Scientist: The target is a TrmH family RNA methyltransferase from Bacillota.

Target sequence: MVQTDKIFHVLSQKENCYVIGEFTKYEGQLEKTASHIVLVNPSNAGNMGTIMRSALGFGLNQMAIIRPAVDAFDPKVVRASMGAIFSTNFVYFEDFDEYQAQFGERELYPFMLDAKKSLHEIRPQGTFSLLFGNEATGLPDRFAQIGTSVIIPHSNRIDSLNLPIAASIAMYETTKQQFES

Starting minibinder: DPNDVRYLLAIQSAERVEDGTYWVNLDIYFLDKDGNVIDIVSLRVEFTVTQDGDILELIAVGGTPDRRITLRKQ

Structure prediction before any mutation:
């Protein structure tokens, strides 16, 4: 078995490598039969990358990103994802209405403090989407009227969980039956 | 500005997992419009790799064919 890095060279400052990186932009569509992570107006690169990695780990590698939003290829996102970005099918939408027009026939779960249900009370029966808002401002209030809004219970000693922590808890809870055996 | 960033990938090594699939150690160079290096991110990613002449196509395991990276051998 041959493992080699010597057949490649980089057009760079390093003389011993050669690669000409051509990045093909993907303008595909999310799979309608897959569950999605929806980030509404995400502004923190570290959080986006961290969420991509967690989502891949739970089999939720379809991600909708609602503008305005940080660029998924920001180096901070790429670094925080630890490479998961390359296994993530992410698509940008100009606004949530554009997303909902294509995918509104699924179970939508906006995560917010003003919520109809606690996380342990939801039982997704089919294809679902978990919606998370901006790190500082959360989801706009109108999202409480979209699908079934959800809160992750926590003590009154904090106002809210950090976004990537909340997202990871939600992902595990909604997919955990796949890991029970 | 994110729209002006260029990306150069340097494959440092590849370890065969099975036919056509490798753990690839790579550096991604992020360049501004003037060619200055803004950042370097080092990653280890499992790719399916195909070669057609001087062109390499990498598809991350778990990704879709629409998510390929195209590299030209110098």
């Amino acid at each position: 078995m041959v493992q080699t890095d010597k057949i490649f060279h980089v057009l760079s400052q390093k003389e011993n490598c050669y690669v000409i990186g051509e990045f093909t932009k993907y303008e595909g569509q999310l799979e309608k039969t897959a569950s999605h992570i929806v980030l509404v107006n995400p502004s923190n690169a570290g959080n986006m990358g961290t969420i991509m990695r967690s989502a891949l780990g739970f089999g939720l590698n379809q991600m909708a990103i609602i503008r305005p939003a940080v660029d998924a290829f920001d180096p901070k996102v790429v670094r925080a994802s630890m490479g998961a970005i390359f296994s993530t099918n992410f698509v940008y939408f100009e606004d949530f209405d554009e997303y909902q027009a294509q995918f509104g026939e699924r179970e939508l779960y906006p995560f917010m403090l003003d919520a109809k249900k606690s996380l342990h009370e939801i039982r997704p029966q089919g294809t679902f989407s978990l919606l998370f808002g901006n790190e500082a401002t959360g989801l706009p209030d109108r999202f409480a009227q979209i699908g079934t809004s959800v809160i992750i219970p926590h003590s009154n000693r904090i106002d809210s969980l950090n976004l990537p922590i909340a997202a990871s808890i939600a992902m595990y809870e909604t997919t955990k039956q796949q890991f029970e055996s | 500005d994110p729209n002006d960033v260029r990306y150069l990938l340097a494959i440092q090594s590849a370890e065969r997992v099975e036919d056509g699939t490798y753990w690839v150690n790579l550096d991604i160079y992020f360049l501004d419009k003037d060619g200055n290096v803004i950042d370097i991110v080092s990653l280890r990613v499992e790719f399916t790799v195909t070669q057609d002449g001087d062109i390499l196509e990498l598809i991350a395991v778990g990704g879709t064919p629409d998510r390929r990276i195209t590299l030209r051998k110098q």

Colleague: All structures and binding outcomes here are computed, not measured.

Scientist: What does L9E do to the binder?

Colleague: It underperforms in silico. Leu9, in the first strand, only grazes the target's Val19 and Gly21. Glu9 hydrogen-bonds to the backbone of Gly21 and Phe23 and lies against Phe23, while the binder repositions. Placing a charge beside that aromatic ring may cost more than the bonds return.

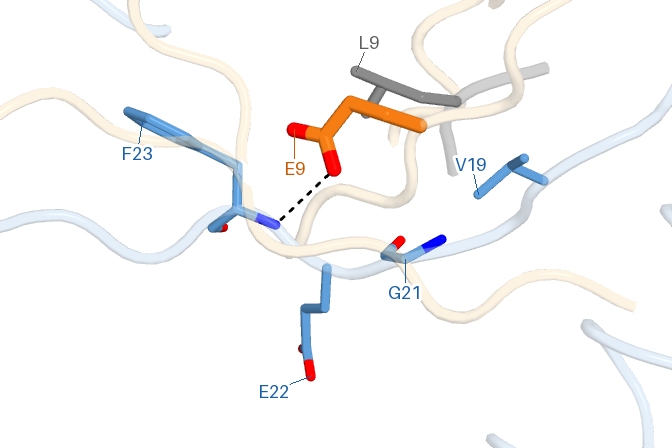
L9E near target Val19, Gly21, Glu22 and Phe23, with the old side chain gray, the new one orange and target residues blue. Throughout, dashed lines are the polar contacts of just the one model drawn; a bond that most other predictions lack is treated as absent in the text.

Scientist: And E15G, in the same strand?

Colleague: The modelled interaction gets weaker. Glu15 has no lasting contact with the target, and Gly15 just brushes the target's Phe8 as the binder settles differently. No direct contact is lost, so glycine's flexibility may be loosening the strand.

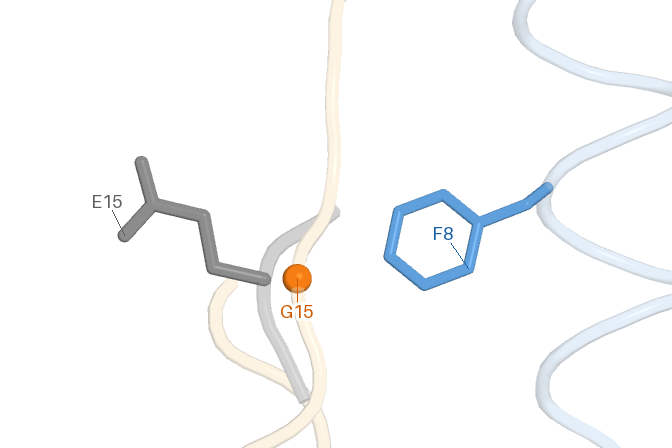
E15G with target Phe8, the old binder overlaid on the new pose.

Scientist: How about A10V/E15D?

Colleague: Predicted binding is about the same. In the first strand, Ala10 only skims the target's Val19, whereas Val10 nestles against its Tyr18 and Ile20. Asp15, like Glu15, makes no persistent contact. The binder moves, and the added hydrophobic contact brings the pair no net gain.

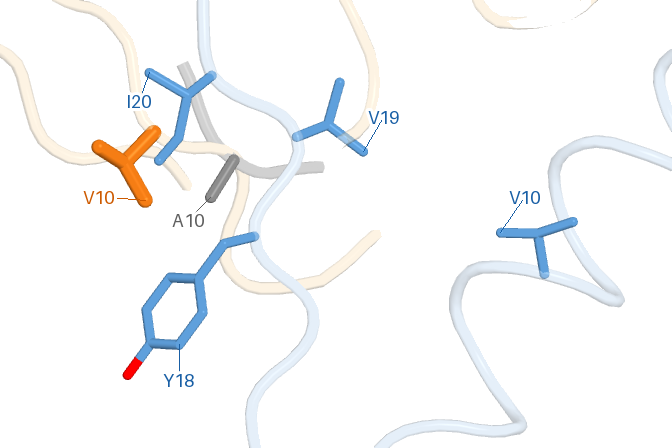
A10V with target Val10, Tyr18, Val19 and Ile20.

Scientist: What happens with F30D/T70H?

Colleague: That design is a far poorer predicted binder. Phe30, in the second strand, covers the target's helical Pro75 and Val78. Asp30 reaches only Pro75, which the binder's Asp39 loses as the pose changes. Position 70, in the fifth strand, is marginal as threonine or histidine. Putting a carboxylate on a hydrophobic patch is the likelier cause, though the mutations are not separated.

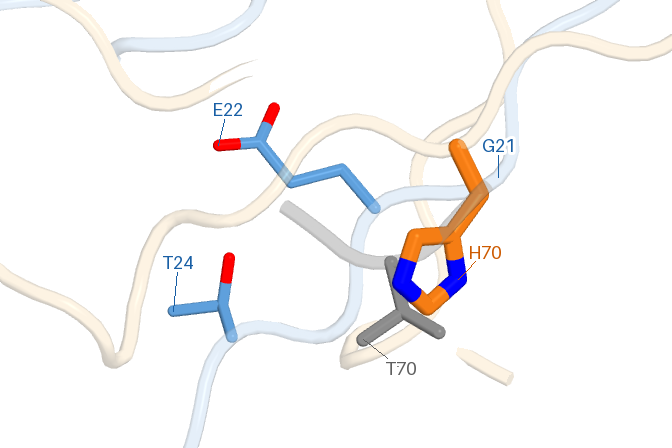
T70H with target Gly21, Glu22 and Thr24.

Scientist: And E15S?

Colleague: It performs on a par with the parent in silico. The binder shifts, but neither Glu15 nor Ser15 engages the target consistently. Since serine and aspartate both seem tolerated, the earlier loss probably reflects something particular to glycine rather than the missing charge.

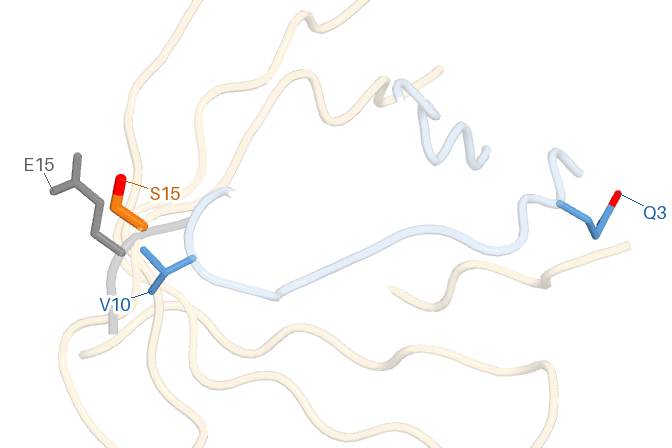
E15S with target Gln3 and Val10.

Scientist: What about F47M, in the third strand?

Colleague: It is predicted to bind more weakly. Phe47 rests against the target's Phe86, while Met47 keeps no stable contact and the binder changes position. Methionine is hydrophobic too, but a flexible chain seems a poor substitute for a flat ring here.

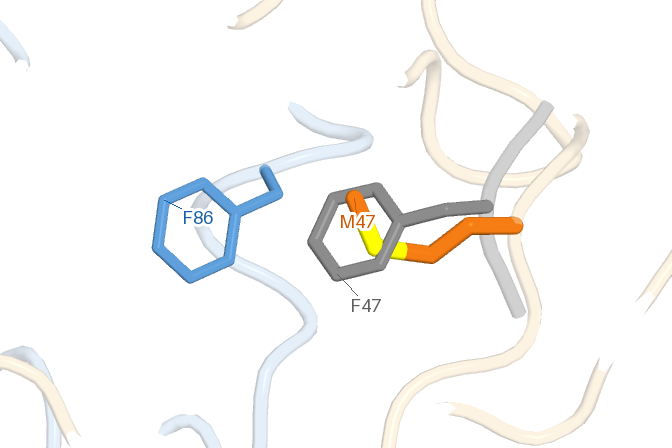
F47M with target Phe86.

Scientist: How does R67N fare?

Colleague: It outperforms the parent in silico and becomes the new parent. Arg67, in a loop, lies against the target's Tyr26 and Asn89 and hydrogen-bonds to Asn89 and the Phe90 backbone. Asn67 retains only the Tyr26 contact, so the contacts don't explain the gain. Perhaps a neutral residue is easier to accommodate.

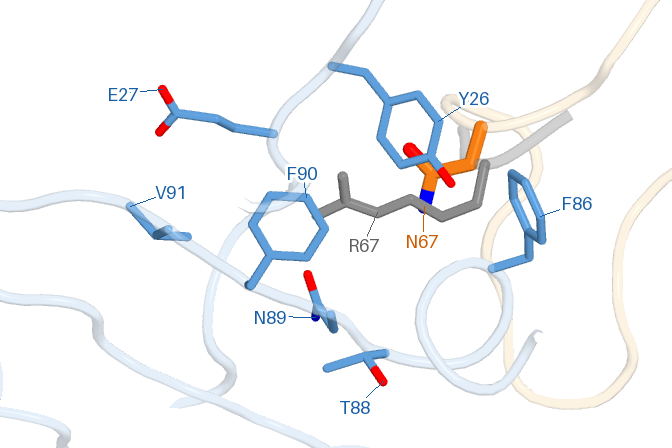
R67N with target Tyr26, Glu27 and Phe86, and the stretch from Thr88 to Val91.

Scientist: What does I28K/L31A do?

Colleague: The modelled interaction gets much weaker. Both sit in the second strand. Ile28 touches the target's Phe23 and Phe86, but Lys28 leaves both and hardly reaches Val78. Ala31 keeps Leu31's contact with the target's Ile7, while the binder's Ile40 loses its backbone hydrogen bond to Arg79. I suspect the charge in an aromatic pocket, although the smaller Ala31 may contribute.

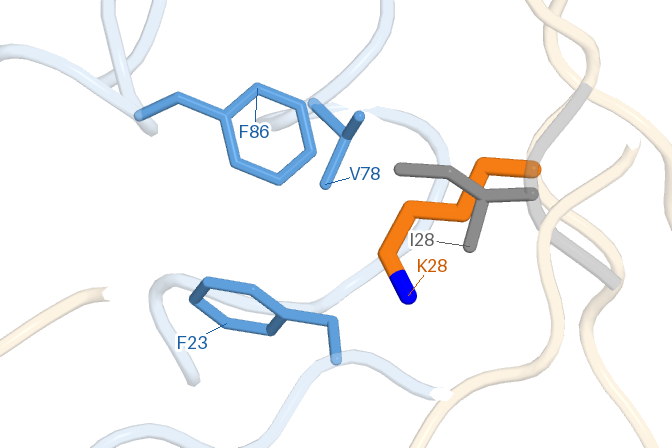
I28K with target Phe23, Val78 and Phe86.

Scientist: And Y7W/I11K?

Colleague: It underperforms by a wide margin in silico. In this parent, the first strand pairs with a target strand. Tyr7 bonds backbone to backbone with the target's Phe23 and touches Phe23, Lys25 and Phe73. Ile11 pairs with Tyr18 and Val19 and leans on Val19. Trp7 meets only the target's Thr4, and Lys11 holds nothing. As the binder moves, its Leu9 loses the bond to Gly21 and its Arg6 the salt bridge to Glu22. The pairing comes apart, and either mutation could be responsible.

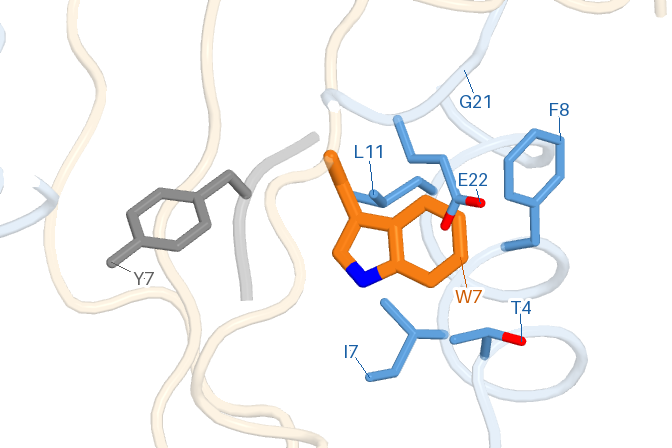
Y7W with target Thr4, Ile7, Phe8, Leu11, Gly21 and Glu22, the old binder overlaid on the new pose.

Scientist: How about L43Y, in the third strand?

Colleague: It is predicted to bind far more weakly. Tyr43 keeps Leu43's contacts with the target's Met82 and Gly83 and adds a hydrogen bond to the Arg79 backbone. But the binder is displaced: its Tyr7 loses the target's Phe23, and its Arg6 loses Glu22. The ring may be too bulky for this spot, disturbing contacts well beyond it.

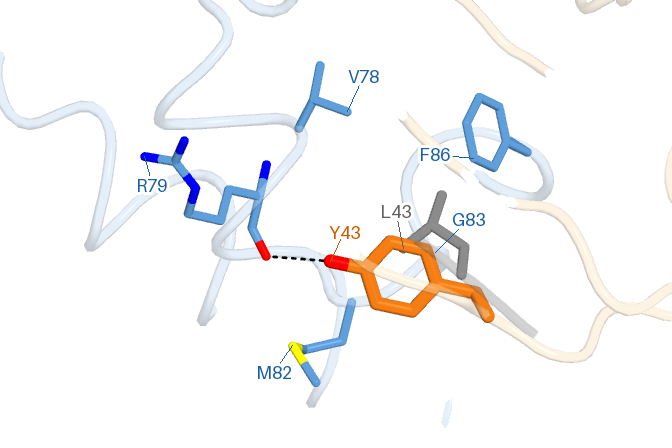
L43Y with target Val78, Arg79, Met82, Gly83 and Phe86.

Scientist: What happens with R72W?

Colleague: The result is a much poorer predicted binder. Arg72, in the fifth strand, only brushes the target's Val19 and Ile20. Trp72 pairs with the Ile20 backbone and lies against Gly21, but the binder's Tyr7 loses its bond to Phe23 and its Ile11 comes off Val19. Tryptophan may be competing with the first strand for the same stretch of target.

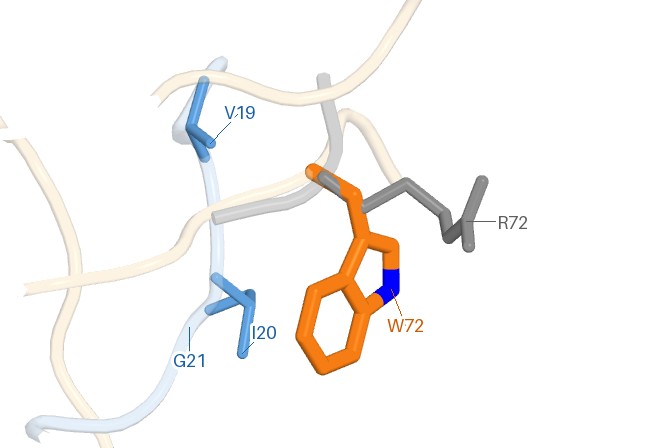
R72W with target Val19, Ile20 and Gly21, the old binder overlaid on the new pose.

Scientist: And Y29W/R72Y?

Colleague: The modelled interaction is essentially unchanged. In the second strand, Trp29 keeps Tyr29's contact with the target's helical Leu11 and adds Val10. Tyr72 only grazes the target's Ile20 and Gly21, staying peripheral as arginine does. A ring at 72 thus seems tolerable when it doesn't intrude, though the two mutations could offset each other.

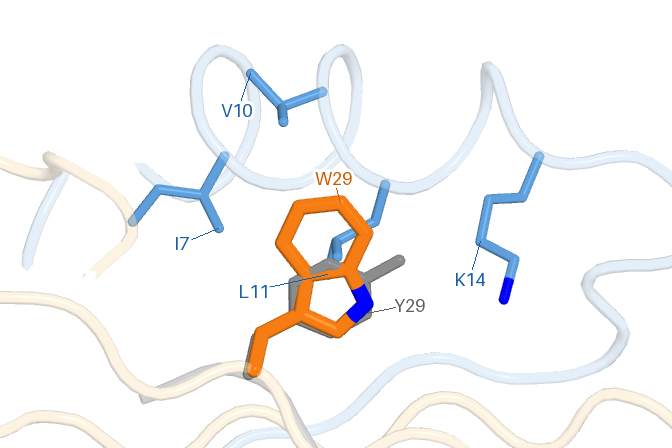
Y29W with target Ile7, Val10, Leu11 and Lys14.

Scientist: What about L9M/A60G?

Colleague: This design is predicted to bind more tightly, and both mutations pass into the parent. Met9 preserves Leu9's backbone bond to the target's Gly21 and its contact with Phe23, staying nonpolar where glutamate did not. In the fourth strand, Ala60 rests against the target's Phe86, whereas Gly60 forms backbone hydrogen bonds with Phe86 and Ser87. The binder's Ala10 also picks up Ile20. Removing the methyl group may let the backbones approach, but neither mutation appears alone, so they share the credit.

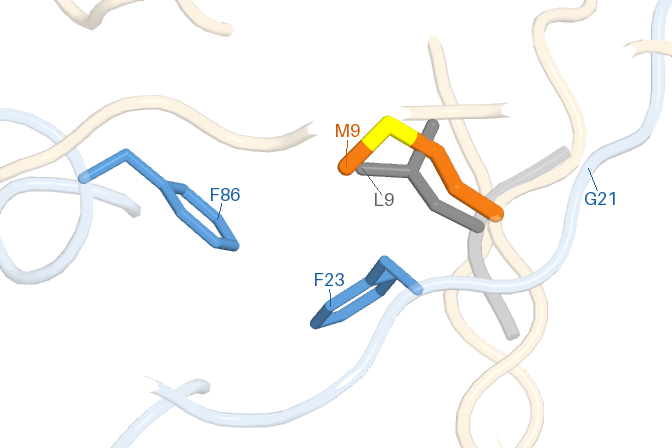
L9M with target Gly21, Phe23 and Phe86, the old binder overlaid on the new pose.

Scientist: How does N67Q compare?

Colleague: It is neither a better nor a poorer predicted binder. In the current parent, Asn67 hydrogen-bonds to the target's Thr88 backbone and touches Asn89. Gln67 does both and reaches Tyr26, while the binder's Val45 gains Phe86 and its Asp66 loses Gly28. Either neutral amide appears to suit this loop.

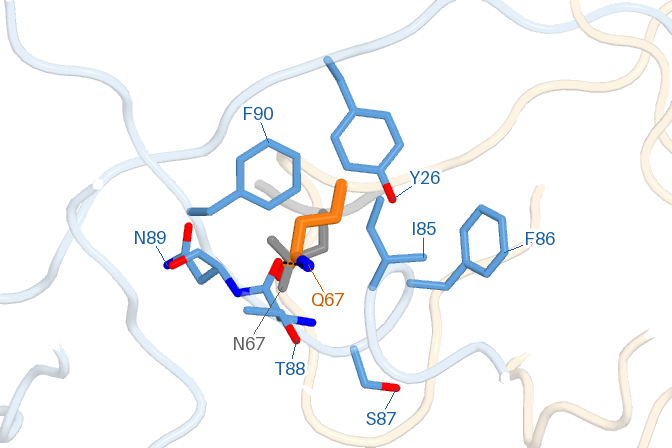
N67Q with target Tyr26 and the stretch from Ile85 to Phe90.

Scientist: And D66E, in that loop?

Colleague: Predicted binding holds level. Glu66 sits against the target's Gly28 just as Asp66 does, and the binder's Gln74 loses contact with Ile20. The longer side chain keeps the charge and finds no new partner, so the parent stays.

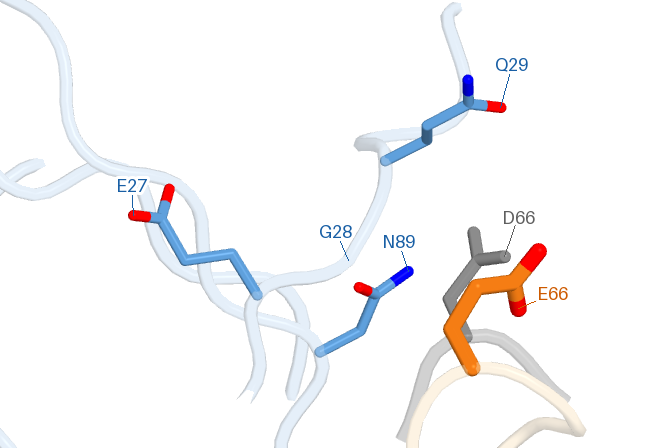
D66E with target Glu27, Gly28, Gln29 and Asn89.

Scientist: Which design is best overall?

Colleague: The one carrying L9M/A60G/R67N. It outperforms the starting design in silico, and its interface is predicted with confidence.

Final sequence: DPNDVRYLMAIQSAERVEDGTYWVNLDIYFLDKDGNVIDIVSLRVEFTVTQDGDILELIGVGGTPDNRITLRKQ

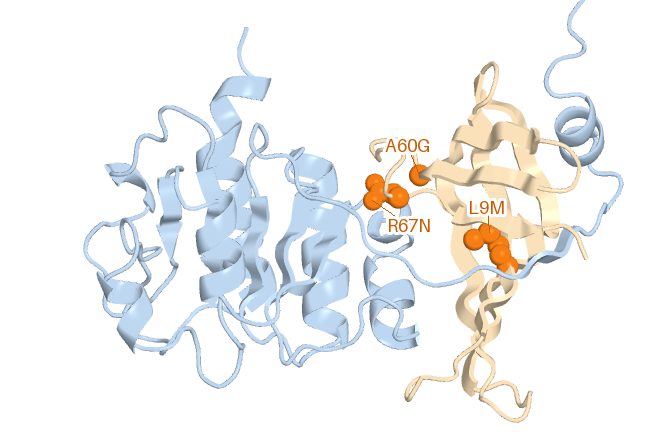
The final complex, with the target pale blue, the binder pale orange and side chains that differ from the start as orange spheres.

Scientist: So what does this target want from a binder?

Colleague: The predictions favor backbone pairing around a hydrophobic center. The binder's Tyr7, Met9 and Ile11 pair with the target's Phe23, Gly21 and Val19, with a salt bridge from binder Arg6 to target Glu22 alongside. The target's Phe23 and Phe86 take nonpolar side chains from Ile28 and Ile69, and Phe86 also takes the ring of Phe47. On the target's helical patch, the binder's Phe30 and Val41 cover Pro75 and Val78, and Asp39 forms a salt bridge with Arg79. Leucine suits position 43, against the target's Met82 and Gly83. The best design also has glycine at 60, bonding to the target's backbone, and a neutral amide at 67.

The predictions disfavor glutamate at binder position 9, glycine at 15, tyrosine at 43, methionine at 47 and tryptophan at 72. Charges at 11, 28 and 30 and tryptophan at 7 also look risky, though that evidence comes from paired mutations. A new hydrogen bond is not expected to pay if it comes at the cost of the first strand's pairing.